# Designing a minibinder for a RovC-like DNA binding domain

The target is the T6SS transcription factor RovC-like DNA binding domain-containing protein from Sphingopyxis.

Target sequence: MLRARPTRGATRADAAPLLATCLAVAGDRRLHAAIGGVHHGVRIDIVSSVEPLPLDRLIFPFTVAIAPRQLAEFRRLVALTRGQPLAAVTRPRLYRTVLALRVIDALGEGASLRTIGEAFVRASDWPGRGESTKSAARRLRTAALAIWNAGPRSIFS

Starting binder: MSKEEIYKKMFEEAESGMKEAAKAFEEEGKKENIPEKYTPPPSKATDKFLEWAKEELEEEAKR

The predicted pose of the binder on its target:
Amino acid sequence: MLRARPTRGATRADAAPLLATCLAVAGDRRLHAAIGGVHHGVRIDIVSSVEPLPLDRLIFPFTVAIAPRQLAEFRRLVALTRGQPLAAVTRPRLYRTVLALRVIDALGEGASLRTIGEAFVRASDWPGRGESTKSAARRLRTAALAIWNAGPRSIFS
Amino acid sequence: MSKEEIYKKMFEEAESGMKEAAKAFEEEGKKENIPEKYTPPPSKATDKFLEWAKEELEEEAKR
Repeated sequence: MLRARPTRGATRADAAPLLATCLAVAGDRRLHAAIGGVHHGVRIDIVSSVEPLPLDRLIFPFTVAIAPRQLAEFRRLVALTRGQPLAAVTRPRLYRTVLALRVIDALGEGASLRTIGEAFVRASDWPGRGESTKSAARRLRTAALAIWNAGPRSIFS
Repeated sequence: MSKEEIYKKMFEEAESGMKEAAKAFEEEGKKENIPEKYTPPPSKATDKFLEWAKEELEEEAKR
């Protein structure tokens, strides 16, 4: 997700094509926009505005400490403004949540720790130097139970 | 947009993201030969999680 603020004096002057295709949700003194689609679009959090603004009226504050994922997201926004196809966004947090919930399903069906290790360890994308499949399976089970017990709010972030 | 519409769209986005992630997991599961007995479609845990999420947002919308 990208964070933006309006330029000084920015107003809703013209309908930009990207704003015409965005899903925007107003919050308390901010606007949450998804430009280019719900699934694969670029998400922008516009602070200090509840109105959709053209992209050329937004400031995206970056420092040299910018996270690589945020920089990649900004490159996707630039590609969108050029009419280029967006690469699918991998949602690693949501994939991990789905994996965890499938581990919960398997435990409910009586799966052993060995079955968890054989079925899910490679899908977890955790290279474990010196870690056995059994140790990785225990870690997956622990993480899955933690996600389940924490509740569903994590899927909104 | 109303508060209720805001939360409905938040849920729809999360549901869509979870469904996409579930599709990616199912494709990986075919490659890994996961026994269907332990991961039957549909995912009971995923369905329950989404139901909880929807209820939580609906309650938040009423405040």

All structures and binding effects here are computed estimates that only experiments could confirm.

## The helices and their target contacts

Problem: The starting binder is the first reference for comparison. Its F11 grazes target F156, and its E32 forms a salt bridge with target R122. What does F11D/E32D do?

Solution: Predicted binding is much weaker, and no reliable pose emerges. Aspartate at 11 may destabilize the binder's first helix, and D32 may fall short of the arginine.

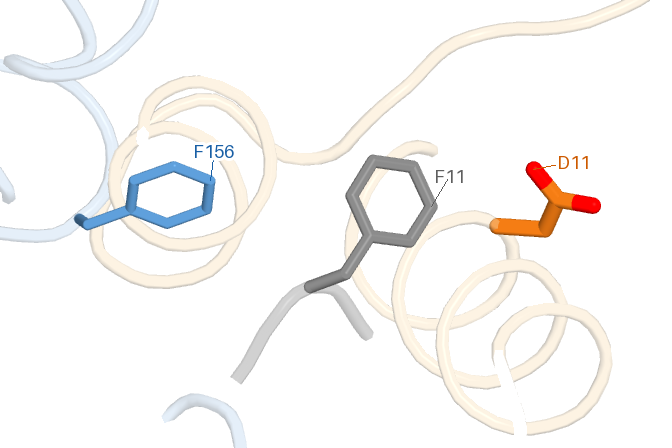
Binder F11D overlaid near target F156, with the old side chain gray, the new one orange and the target blue. Only one of the repeated predictions is pictured each time, with dashes for its possible hydrogen bonds; the text goes by what most predictions agree on, which may be fewer bonds.

Problem: Binder A14 sits against target I155 and F156, K48 against W148, and A53 against P152 and F156. How does A14I/K48R/A53I fare?

Solution: The modelled interface deteriorates sharply. Binder R48 still meets target W148, but both isoleucines lose F156, and I14 turns to V38. Branched side chains probably crowd these close approaches.

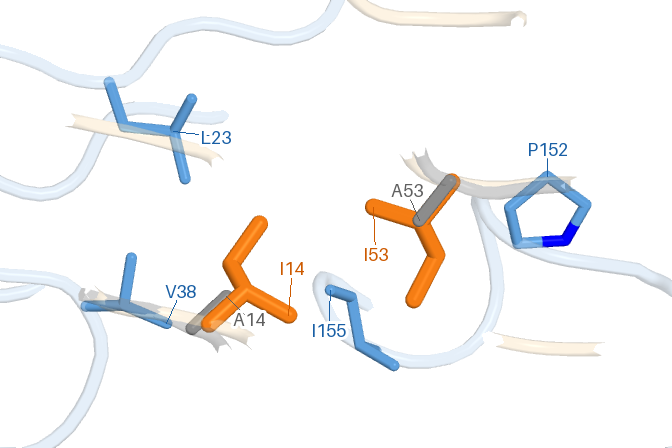
Binder A14I/A53I overlaid near target V38, P152 and I155.

Problem: Binder E13 touches target V38. Binder A45 nestles against target L101, I104 and W148, its backbone hydrogen-bonded to D105. What follows from E13Y/A45T?

Solution: The pair is predicted to weaken binding. Binder Y13 reaches target R91 and bonds to the V38 backbone, while T45 adds a bond to D105. Contacts lost elsewhere, including binder K48 with target W148, may outweigh these gains.

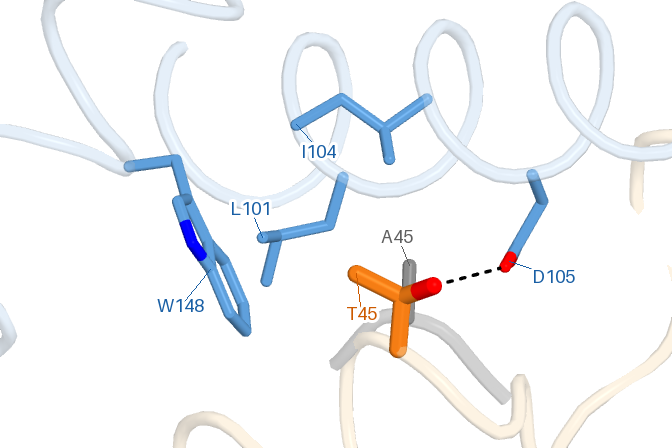
Binder A45T with target L101, I104, D105 and W148.

Problem: Binder A14 rests on target I155 and F156, and M18 on T97, V98 and I155. What about A14D/M18Y?

Solution: The modelled interaction gets weaker. Binder D14 pairs with target R43, and Y18 reaches L101 and F156, but both leave I155. Polar groups may suit this hydrophobic patch poorly.

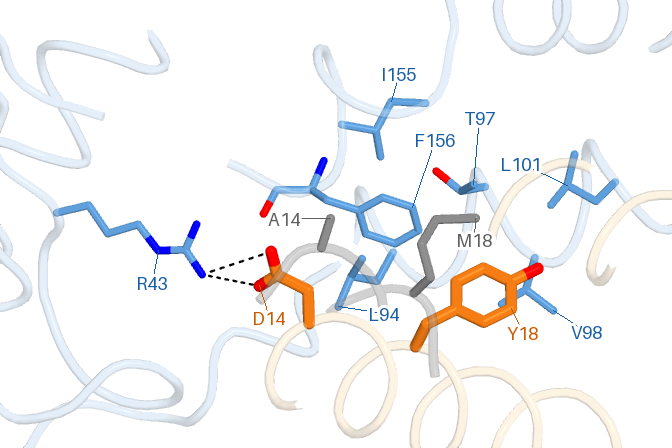
Binder A14D/M18Y with target R43, V98, L101, I155 and F156.

Problem: Binder E20 hydrogen-bonds to target H40, and A45 lies among target L101, I104, D105 and W148. How does E20Q/A45R compare?

Solution: It is predicted to be very harmful. Binder Q20 only touches target H40 and A88. Binder R45 gains a salt bridge to target D105, but the binder's loop loses backbone bonds to R102 and A106, perhaps displaced by the bulky arginine.

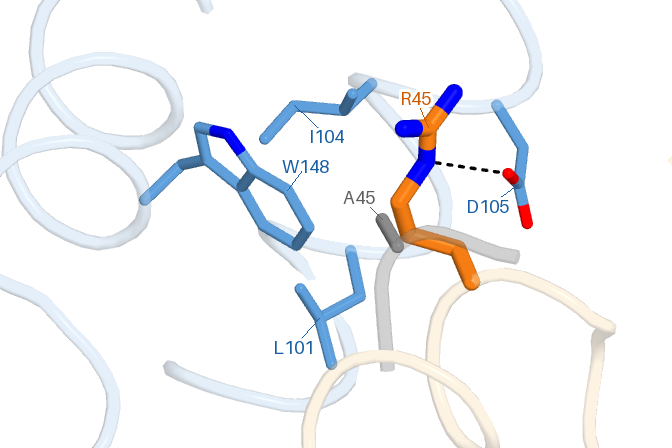
Binder A45R with target L101, I104, D105 and W148.

Problem: Binder E13 contacts target V38, while E28 brushes target Y95. What does E13N/E28I do?

Solution: The modelled interface improves, and this design becomes the reference. Binder N13 hydrogen-bonds to target R91 through side chain and backbone, and I28 settles against Y95 and A123. Either the amide's bonding or the added hydrophobic contact could be responsible.

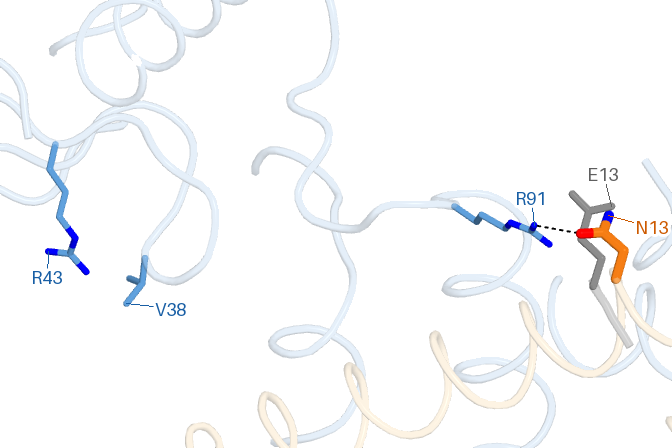
Binder E13N with target V38, R43 and R91.

Problem: Binder F11 skims target F156, K31 has no lasting partner, and E60 forms a salt bridge with target R153. What comes of F11G/K31W/E60D?

Solution: Predicted binding is far weaker, with no dependable pose. This also happened in the design containing F11D, so the phenylalanine may support the binder's fold, though other substitutions accompanied both.

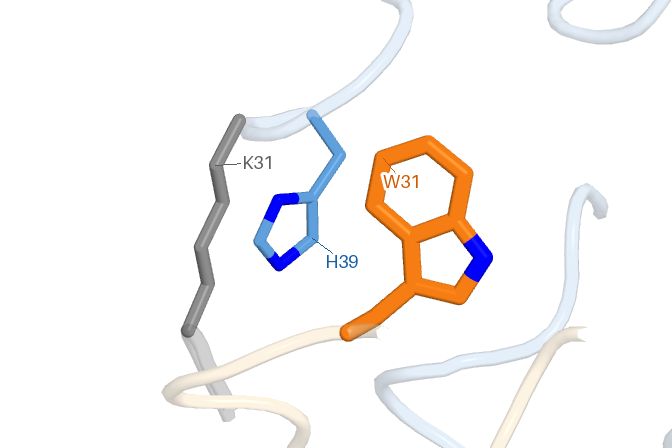
Binder K31W overlaid near target H39.

Problem: Binder N13 bonds to target R91, and A14 touches target I155 and F156. How does N13E/A14V fare?

Solution: It is predicted to weaken binding. Binder E13 trades target R91 for G37 and the V38 backbone. Binder V14 keeps alanine's partners, but M18, A21 and A24 each lose contact area, suggesting a less well seated helix.

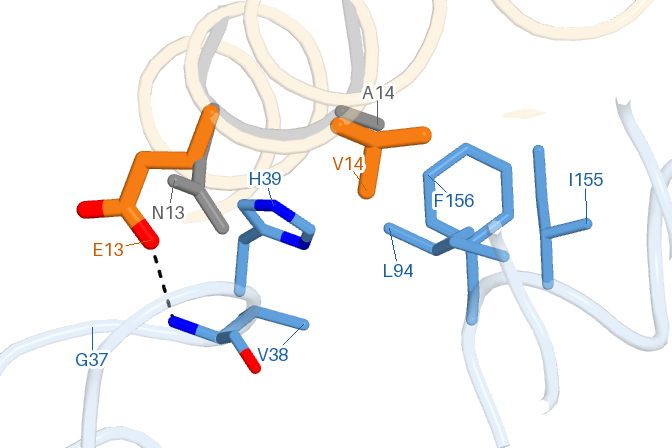
Binder N13E/A14V overlaid near target G37, V38, I155 and F156.

## The target's W148, P152 and R102 surfaces

Problem: Binder A24 touches target Y95, and S43 bonds to D105. Binder F49 fills a pocket of target T97, L101, I147, W148, G151, P152 and I155. What does A24L/S43G/F49Y do?

Solution: The modelled interaction gets much weaker. Binder L24 stays on target Y95, G43 loses the D105 bond, and Y49 bonds to the backbone of I147 and G151. The pocket may fit phenylalanine too closely to take a hydroxyl comfortably, although the other substitutions could contribute.

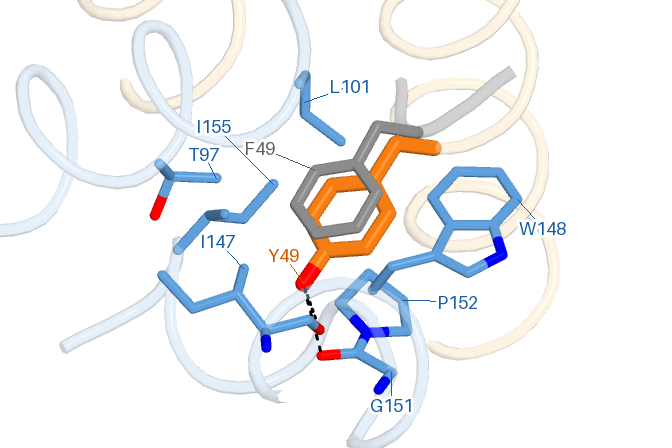
Binder F49Y overlaid among target L101, I147, W148, G151 and I155.

Problem: Binder A45 meets target L101 and I104 and bonds to D105, while L57 touches F156. What about A45S/L57I?

Solution: The pair is predicted to be harmless, without displacing the reference. Binder S45 loses target I104 but adds a D105 bond, and I57 retains F156. Serine is probably small enough for a site where threonine and arginine accompanied setbacks.

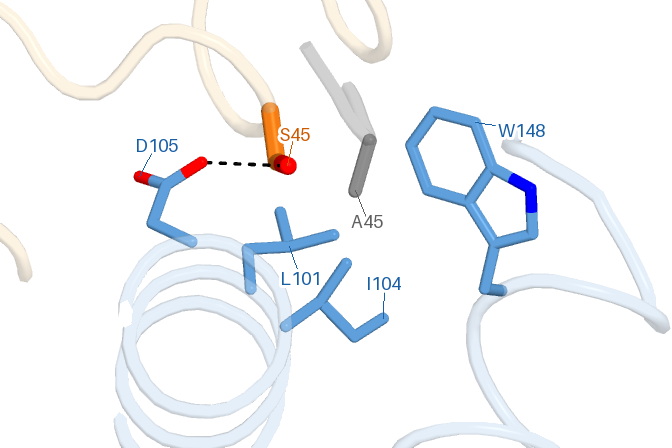
Binder A45S with target L101, I104, D105 and W148.

Problem: Binder W52 covers target G151 and P152, and L57 lies on F156. What follows from W52H/L57V?

Solution: Predicted binding is about the same, so the reference stays. Binder H52 only grazes target P152, V57 keeps F156, and E60 loses its bridge to R153. This edge of the interface seems forgiving.

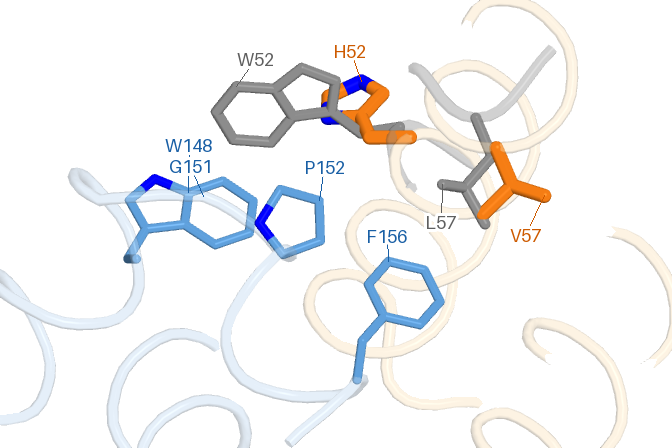
Binder W52H/L57V with target G151, P152 and F156.

Problem: Binder F25 contacts target Y95, V98, L99, R102 and F120. The binder's P40 backbone bonds to target R102, and E56 touches P152 and pairs with R153. How does F25L/P40S/E56I compare?

Solution: It is predicted to strengthen binding and becomes the reference. Binder L25 keeps its partners except target F120, which binder Y38 touches. Binder P41 takes over the backbone bond to target R102, and I56 lies against P152 and R153. Better nonpolar fit or a relaxed loop could explain the gain, but no substitution is isolated.

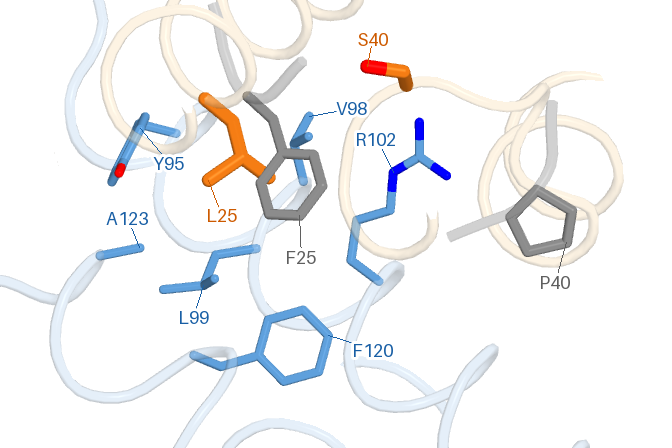
Binder F25L/P40S with target Y95, V98, L99, R102 and F120.

Problem: Binder A14 rests on target I155 and F156, A24 on Y95, and N33 just reaches R122. What does A14G/A24V/N33D do?

Solution: The modelled interface deteriorates and the binder shifts. Its V24 and D33 keep their partners, but G14 merely brushes target F156. Glycine removes a contacting methyl group and can loosen a helix, a plausible cause.

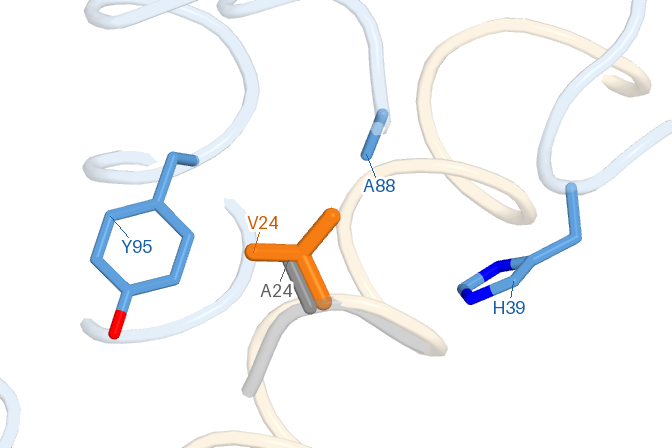
Binder A24V overlaid near target H39, A88 and Y95.

Problem: Binder P42 grazes target R102, the K44 backbone bonds to D105, and A53 touches P152 and F156. What comes of P42Q/K44L/A53G?

Solution: The modelled interaction is essentially unchanged, and the reference stands. Binder L44 keeps the backbone bond, Q42 and G53 make only light contact, and different loop residues bond to target R102. Position 53 seems to tolerate shrinking better than enlargement.

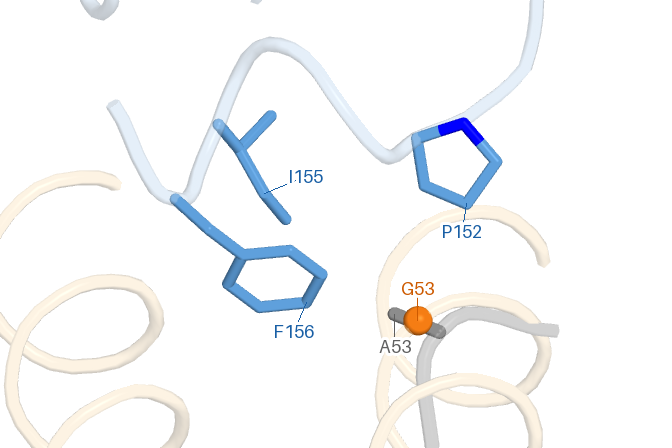
Binder A53G with target P152, I155 and F156.

Problem: Binder K44 bonds to target D105 through its backbone, and F49 occupies the pocket between target L101 and W148. How does K44I/F49L fare?

Solution: Predicted binding is much weaker, and the pose moves. Binder I44 retains its bond, but L49 loses target T97, I147, G151 and I155. Since the design with leucine at 44 held steady, an underfilled pocket is the likelier cause.

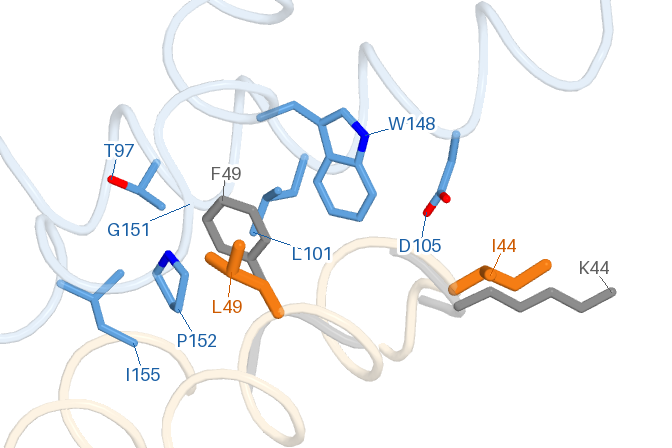
Binder K44I/F49L overlaid near target L101, D105, W148 and I155.

## The binder's connecting loop

Problem: Binder I34 leans on target A119, and K48 on W148. What about I34L/K48I?

Solution: The substitutions are predicted to be harmless, but are not carried forward. Binder L34 skims target E118, A119, R122 and A123, while I48 keeps W148. That tryptophan may need only a stretch of hydrocarbon against it.

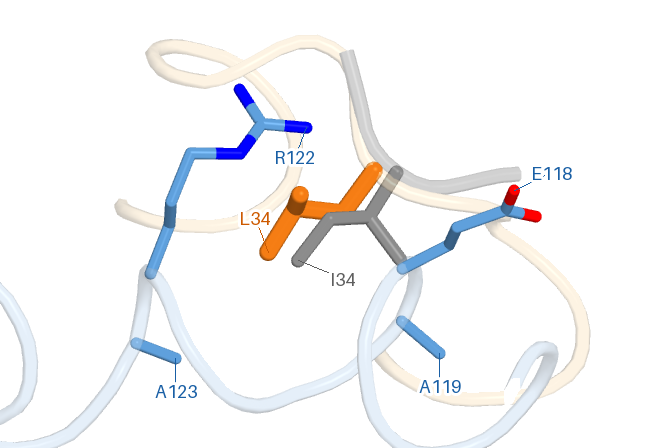
Binder I34L with target E118, A119, R122 and A123.

Problem: Binder M18 lies on target T97, V98 and I155, and Y38 on T115, A119 and F120. What does M18R/Y38F do?

Solution: It is predicted to weaken binding severely, leaving no trustworthy pose. A charge on the hydrophobic patch is the likelier culprit, though the missing tyrosine hydroxyl may matter too.

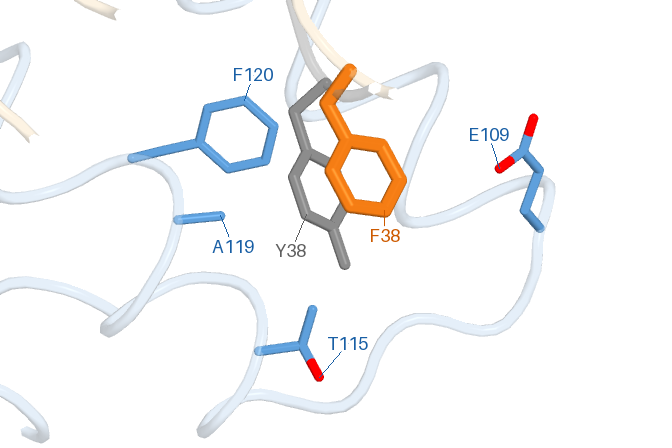
Binder Y38F overlaid near target T115, A119 and F120.

Problem: Binder Y38 contacts target T115, A119 and F120, and the T39 backbone bonds to R102. What follows from Y38A/T39D?

Solution: The modelled interaction gets weaker. Neither new residue holds a steady contact, while the binder's first helix picks up target P85. The loop has probably lost an anchor.

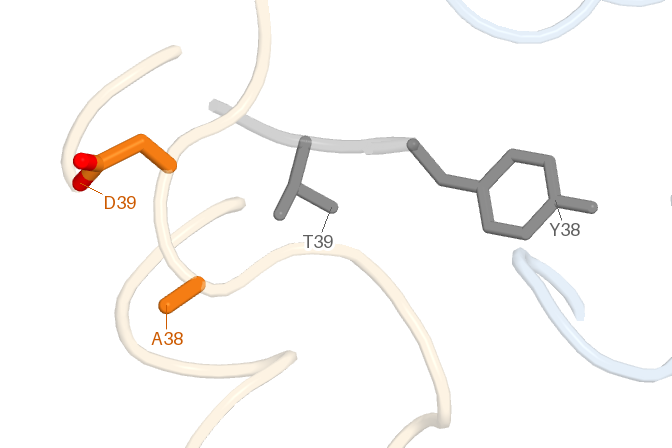
Binder Y38A/T39D, with the old binder overlaid on the new pose.

## What this target wants from a binder

The best design carries E13N/F25L/E28I/P40S/E56I. Its modelled interface is confident, and its predicted binding is far stronger than the starting binder's.

Final binder: MSKEEIYKKMFENAESGMKEAAKALEEIGKKENIPEKYTSPPSKATDKFLEWAKEILEEEAKR

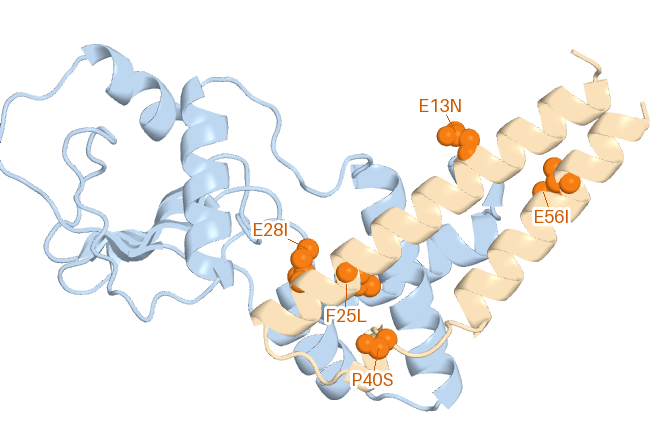
The final complex, with the target pale blue, the binder pale orange and the substituted side chains as orange spheres.

Substitutions always came in groups, so these preferences are inferences. The predictions favor a hydrophobic core of binder F49 in the pocket beside target W148, M18 on T97, V98 and I155, and L25 and I28 around Y95. They also favor binder N13 bonding to target R91 and I56 against P152 and R153.

Close approaches appear to need small residues: alanine at binder 14 and 24, alanine or serine at 45, and alanine or glycine at 53. In the loop region, the models favor keeping binder Y38 on target T115, A119 and F120, along with the hydrogen bonds to target R102 and D105. Binder positions 48, 52 and 57 look more permissive.

The predictions argue against replacing binder F11 or F49, putting charge at 18, or crowding the small sites, even when a new hydrogen bond or salt bridge results.